Q: This site on the integrase DNA-binding domain-containing protein from Enterobacterales mixes hydrophobic side chains with acidic and basic ones, beside a strand whose backbone offers hydrogen bonds. How does a nanobody cover the greasy parts while satisfying the polar ones?

The target is: MPLNARQIETAKPQDKEYKLTDGAGLYLLIKPNRAKYWRLKYRVAGKEKKLSIGVYPDISLAEARLKREEARKIVATGGDPSER

The starting nanobody is: EVQLVESGGGLVQPGGSLRLSCAASGRLFSLYNLAWYRQAPGKGRELVAGITSAGRTNYADSVKGRFTISRDNAKNTLYLQMNSLRPEDTAVYYCAAQLFYDDPGEVFAEGSMNYWGQGTLVTVSS

Co-folded model of the target and the binder:
Amino acid sequence: MPLNARQIETAKPQDKEYKLTDGAGLYLLIKPNRAKYWRLKYRVAGKEKKLSIGVYPDISLAEARLKREEARKIVATGGDPSER
Amino acid sequence: EVQLVESGGGLVQPGGSLRLSCAASGRLFSLYNLAWYRQAPGKGRELVAGITSAGRTNYADSVKGRFTISRDNAKNTLYLQMNSLRPEDTAVYYCAAQLFYDDPGEVFAEGSMNYWGQGTLVTVSS
Repeated sequence: MPLNARQIETAKPQDKEYKLTDGAGLYLLIKPNRAKYWRLKYRVAGKEKKLSIGVYPDISLAEARLKREEARKIVATGGDPSER
Repeated sequence: EVQLVESGGGLVQPGGSLRLSCAASGRLFSLYNLAWYRQAPGKGRELVAGITSAGRTNYADSVKGRFTISRDNAKNTLYLQMNSLRPEDTAVYYCAAQLFYDDPGEVFAEGSMNYWGQGTLVTVSS
């Protein structure tokens, strides 16, 4: 089920980091120190990879989804968004 | 693909000012972290100033108080106002943009920039 802004705002840190999943590889990583990092899990050449997209709240949920779609376009054309 | 085009370079005397512009293509400009880098002849490329999508700025010590980075998201343009120019500021200045990165600590690391402009030459000489 996709995230909403309320779920992100009310998410509490725990003893270990944990994920809140939005879909299509996008998730918010909640760190014990309260930091919230947007990450994208994707596959290239059969390998699973992870990519940093930004930090909540500097990057909103809507903005993270836009970055996900840009990364997905790169993958769809045979590229790797983590490479230059 | 994002394209970045710098302008505003030129010859200026010490103590003078220049304003560099970087025009960007694309609809995601407001989401980029943006930076100016420079490369003097025979030197490595160094960060001059950076500005995040949230507006947070970072400056090299050598330019603090003299240079100001800014962005205009409505015009898809990054600026660098350079005041009190010195001969040591002579370099090719590059606009760079970052949409993705591997590590939160590398926001303005040169290796983490995804897109680069072609550069504009700034010469500070009497």

A: We can follow that through rounds of nanobody mutations, each compared with the parent, the best design so far. All structures and binding outcomes here are computed predictions, not measurements. Numbering runs sequentially along each chain, without an antibody scheme.

Q: Does the F100H/G111N variant hold on to the target more tightly?

A: Seemingly not; its predicted grip loosens. In the parent's CDR3, Phe100 nestles among target Leu51, Lys67, Glu70, Ala71 and Pro81, while Gly111 grazes target Arg84. Polar histidine may suit that largely nonpolar seat poorly, but the variant has no reliable pose, and either mutation could be responsible.

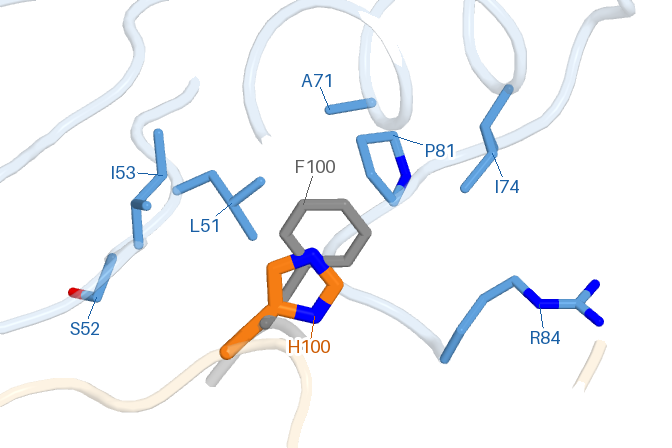
F100H, with the old side chain gray, the new one orange, and target residues including Leu51, Ala71 and Pro81 blue. These views use one predicted model apiece and draw its polar contacts as dashes; the discussion ignores those that don't recur across predictions.

Q: After L99W/M113D, does the binder bind more or less avidly?

A: Less avidly, the prediction suggests. Both CDR3 residues make backbone hydrogen bonds, Leu99 to target Lys67 and Met113 to target Arg84. Leu99 also leans on target Lys67 and Glu70. Added bulk or charge might displace the loop, though its new placement is uncertain.

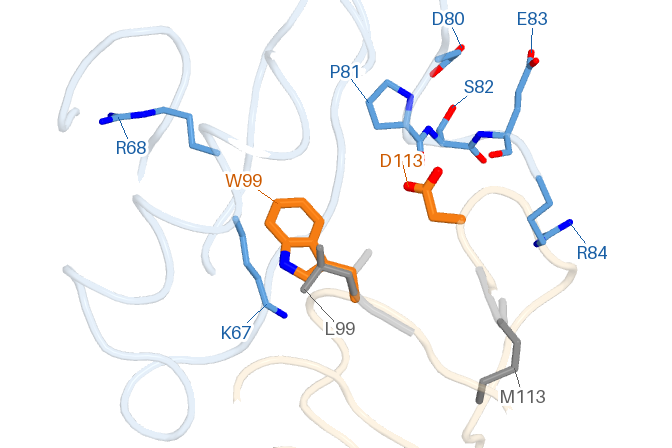
L99W/M113D laid onto the parent's pose, near target Lys67, Glu83 and Arg84.

Q: Would S53Y/F100Y bind better or worse than the parent?

A: Worse, as modelled, with no dependable pose. Ser53 in CDR2 only brushes target Asp58 and Ile59, and tyrosine may not fit there. Tyr100 could also push a hydroxyl into hydrophobic surroundings.

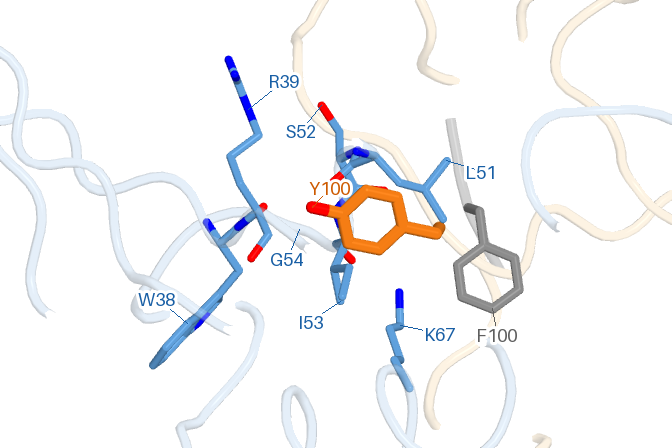
F100Y laid onto the parent's pose, near target Leu51, Ile53 and Lys67.

Q: True or false: S53W would cost the binder some binding.

A: True, binding is predicted to drop. The complex is too uncertain to show new contacts, but this single mutation, alongside the previous round, suggests that position 53 has little room for an aromatic ring.

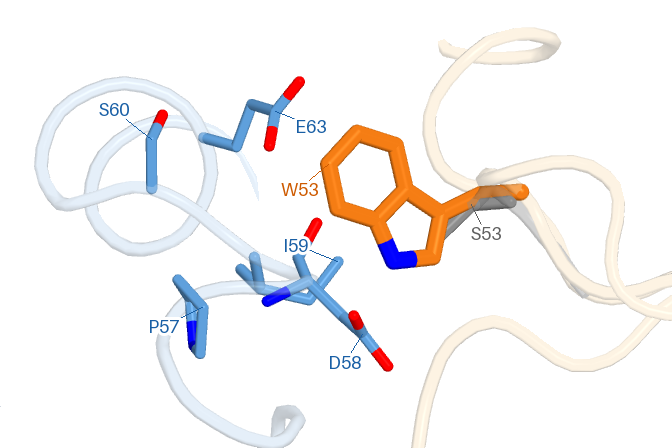
S53W laid onto the parent's pose, near target Asp58, Ile59 and Glu63.

Q: What's the verdict on L31Y/A54Y?

A: Unfavourable, with weaker predicted binding. Leu31 in CDR1 lies against the target helix at Glu63, Leu66 and Lys67, and Ala54 in CDR2 meets target Asp58. Tyrosines may crowd these spots, although no trustworthy pose confirms it.

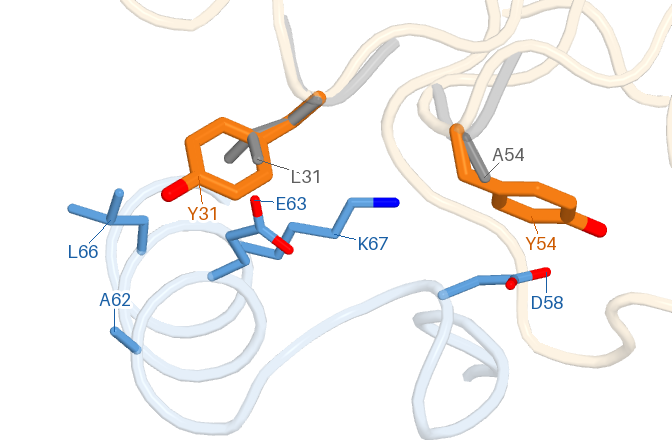
L31Y/A54Y laid onto the parent's pose, near target Asp58, Glu63 and Leu66.

Q: Does D102G/N114D weaken the interaction?

A: No, the predicted interaction tightens greatly, and this becomes the parent. In CDR3, Asn114 hardly reaches target Arg84, whereas negatively charged Asp114 forms a salt bridge with it. Gly102 gives up Asp102's backbone hydrogen bond to target Ser52, but its flexibility may let the loop resettle. Binder Tyr101 gains a backbone bond with target Gly54, Asp103 meets target Tyr37, and Arg27 pairs with target Glu70, while some packing elsewhere is lost.

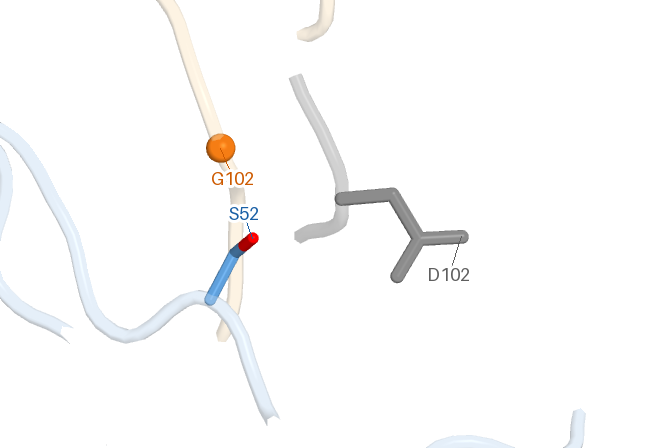
D102G beside target Ser52, with the old binder laid onto the new pose.

Q: Does L99E/D114W hold on more tightly?

A: Seemingly not; its computed grip loosens sharply, leaving no credible pose. Tryptophan cannot keep the salt bridge to target Arg84, and Glu99 puts an acid where leucine rests against target Glu70, possibly causing repulsion.

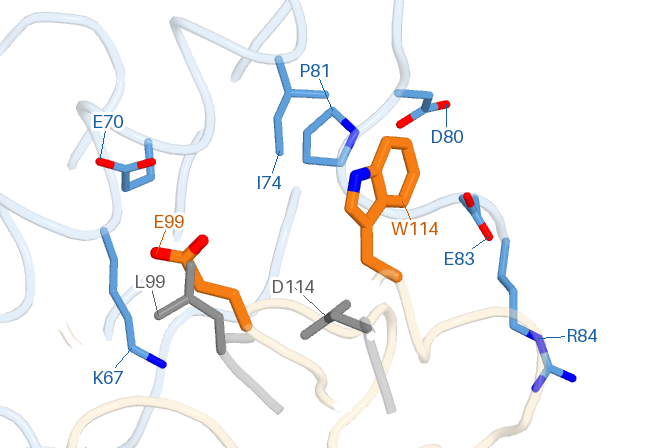
L99E/D114W with target Lys67, Glu70 and Arg84.

Q: After G111D, is binding more or less avid?

A: Less avid, by prediction. Gly111 skims target Arg84, yet the aspartate finds no steady partner on the target. Merely placing an acid near that arginine seems insufficient, and glycine's backbone freedom may matter.

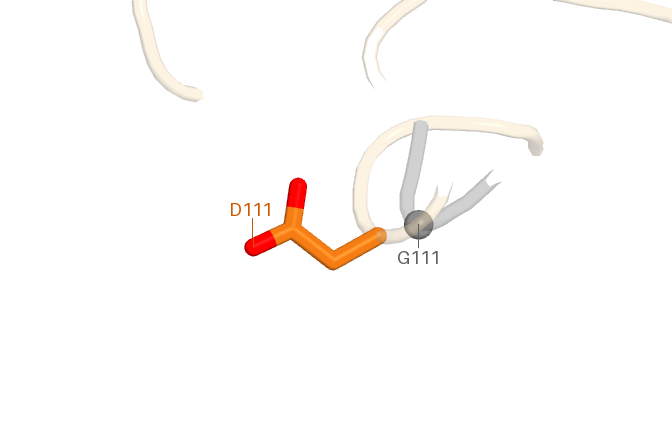
G111D, with no target residue close enough to draw.

Q: Would L31W/Y101Q bind better or worse than the parent?

A: Far worse, in the prediction, and without a settled pose. Tyr101 pairs its backbone with target Ser52 and Gly54 and covers target Gly54 and Val55. Glutamine lacks that flat ring, while Trp31 may be too large for leucine's place on the target helix.

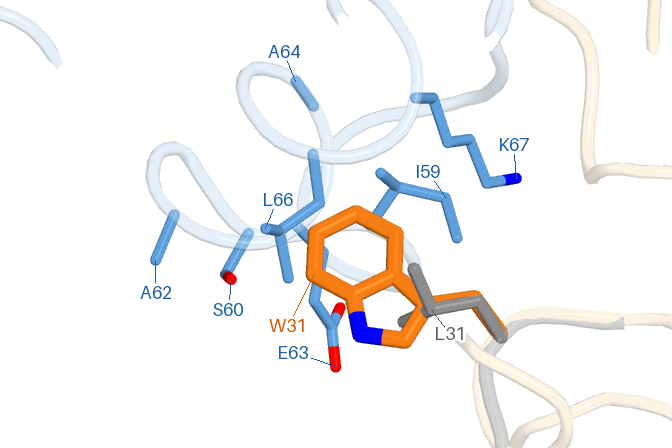
L31W laid onto the parent's pose, near target Glu63, Leu66 and Lys67.

Q: True or false: F100R would cost some binding.

A: True, and the predicted loss is large. In this parent, Phe100 sits among target Leu51, Ile53, Lys67, Ala71 and Pro81. The variant cannot be placed reliably, but burying a charge in that hydrophobic pocket is a likely penalty.

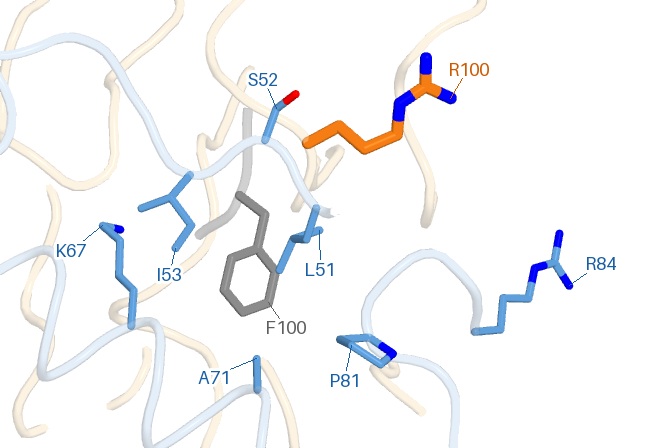
F100R with target Leu51, Ile53, Lys67 and Ala71.

Q: What's the verdict on Y101F?

A: Unfavourable: modelled binding weakens. Phe101 keeps the backbone bond with target Ser52, but loses the one with Gly54 and the packing along that strand. The backbone bonds from binder Phe100 and Ser112 to target Arg84 also go, so the hydroxyl may help position the whole loop.

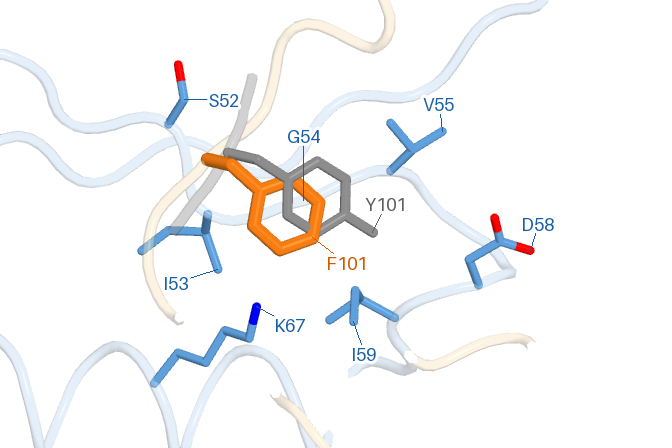
Y101F with target Ser52, Gly54, Val55 and Asp58.

Q: Does R56Y weaken the interaction?

A: Yes, it is predicted to. Arg56 in CDR2 forms a salt bridge with target Asp58, while neutral tyrosine makes no lasting contact. The bridge from binder Arg27 to target Glu70 disappears too.

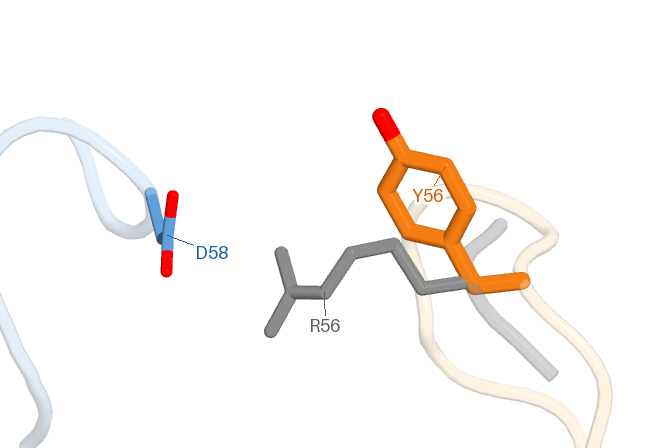
R56Y with target Asp58.

Q: Does G102Y/P104F hold on more tightly?

A: Seemingly not; the modelled grip loosens. Gly102 and Pro104 touch the target strand only lightly. Tyr102 instead contacts target Ser82 and bonds to its backbone, while Phe104 finds no stable partner. Binder Tyr101 loses its hold on target Gly54, which may outweigh the gains.

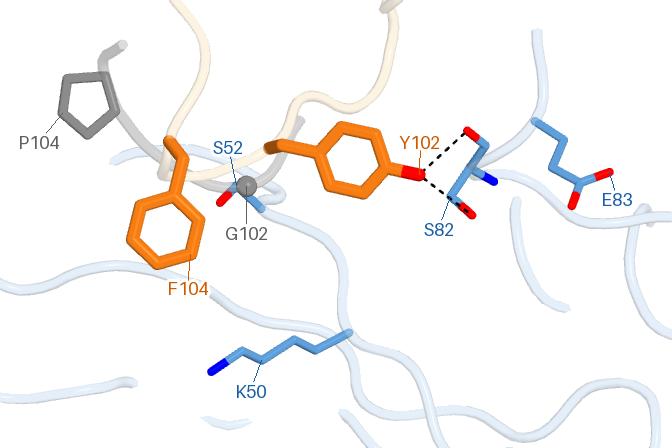
G102Y/P104F near target Ser52 and Ser82, with the old binder laid onto the new pose.

Q: After D114N, does it bind more or less avidly?

A: Less avidly, it seems from the model. This reversal isolates the charge at 114: the salt bridge to target Arg84 gives way to a faint touch on target Pro81. Binder Tyr101 also loses its bond with target Gly54, so Asp114 probably contributes to the earlier improvement.

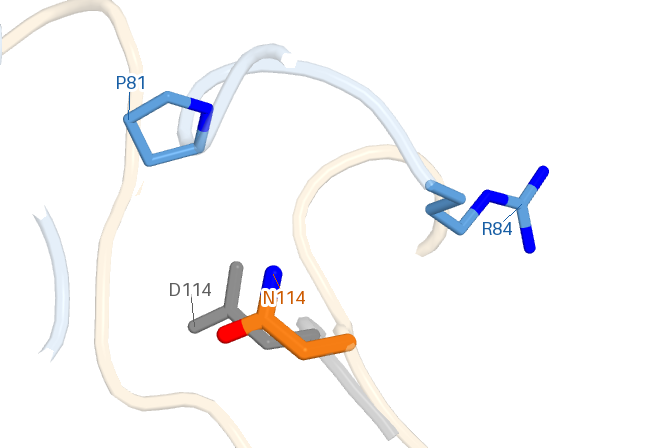
D114N with target Pro81 and Arg84.

Q: Would L28Y/S112T bind better or worse?

A: Neither; predicted binding is about the same, and the parent stays. Tyr28 in CDR1 keeps leucine's contact with target Glu70 and adds target Leu66. Thr112 bonds to target Arg84 through the backbone, just as serine does.

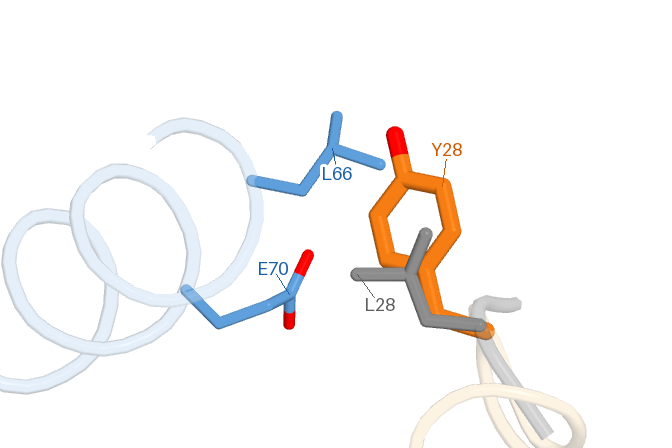
L28Y with target Leu66 and Glu70.

Q: True or false: D103E would cost some binding.

A: False; it gains predicted binding and becomes the parent. The contacts don't explain why. Asp103 rests on target Tyr37, whereas the longer Glu103 only brushes target Tyr37 and Val55, and binder Tyr101 loses its backbone bond with target Ser52.

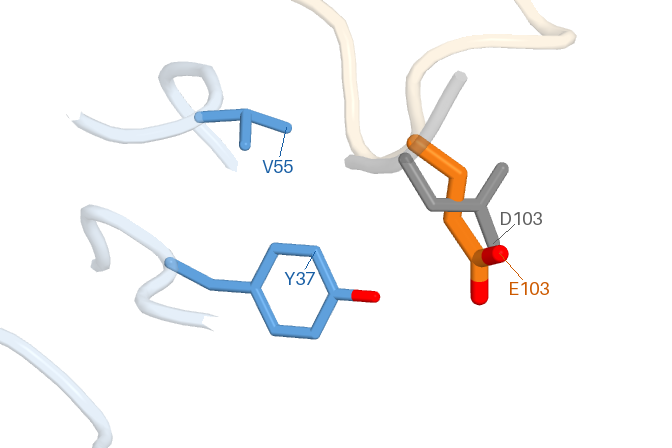
D103E with target Tyr37 and Val55.

Q: What's the verdict on F100Y/G102V?

A: Very unfavourable, with much weaker predicted binding and no convincing pose. Tyrosine again brings a hydroxyl to the pocket around target Leu51 and Ile53, and branched valine may restrict the loop beside target Ser52. Their effects can't be separated.

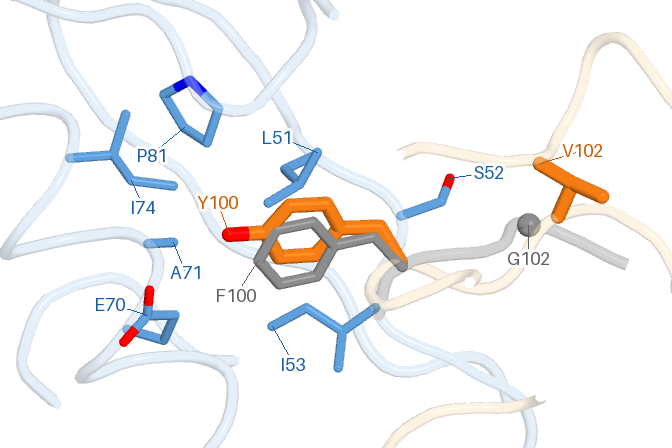
F100Y/G102V with target Leu51, Ser52, Ile53 and Ala71.

Q: Does L28I/A54S weaken the interaction?

A: No, the computed interaction tightens, and both mutations are kept. Ile28 meets target Glu70 as leucine does, and Ser54 just reaches target Asp58, where alanine has no steady contact in the parent. New hydrogen bonds join binder Ser53 to target Glu63 and binder Glu103 to target Tyr37, so the benefit may be indirect.

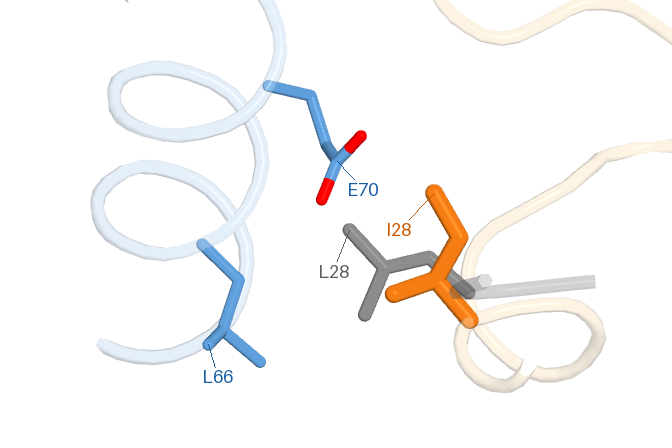
L28I with target Leu66 and Glu70.

Q: Which design comes out best overall?

A: The one carrying L28I/A54S/D102G/D103E/N114D. It is predicted to bind far better than the start, with moderate confidence in its interface.

Its sequence is: EVQLVESGGGLVQPGGSLRLSCAASGRIFSLYNLAWYRQAPGKGRELVAGITSSGRTNYADSVKGRFTISRDNAKNTLYLQMNSLRPEDTAVYYCAAQLFYGEPGEVFAEGSMDYWGQGTLVTVSS

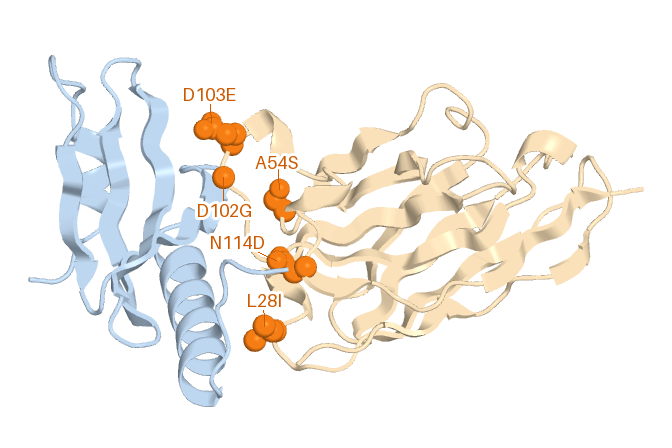
The whole final complex, target pale blue and binder pale orange, with side chains that differ from the start as orange spheres.

Q: So what does this target want from a binder?

A: The predictions favour an interface carried by CDR3. Phe100 supplies a nonpolar ring for the pocket of target Leu51, Ile53, Lys67 and Ala71. Tyr101 pairs with the target strand and, in the best design, hydrogen-bonds to target Asp58. Asp114 supplies an acid for target Arg84, which also takes backbone bonds from binder residues 100, 111 and 112. Glycine at 102 and glutamate at 103 complete the favoured loop.

Around it, aliphatic residues at 28, 31 and 99 lie on the target helix, and small polar serines sit at 53 and 54. Arginine is preferred to tyrosine at 56, although its salt bridge is absent from the final model. The predictions argue against polarity or charge at 100, removing Tyr101's hydroxyl, neutralising Asp114, an acid at 111, and bulky aromatics at the CDR2 positions tried.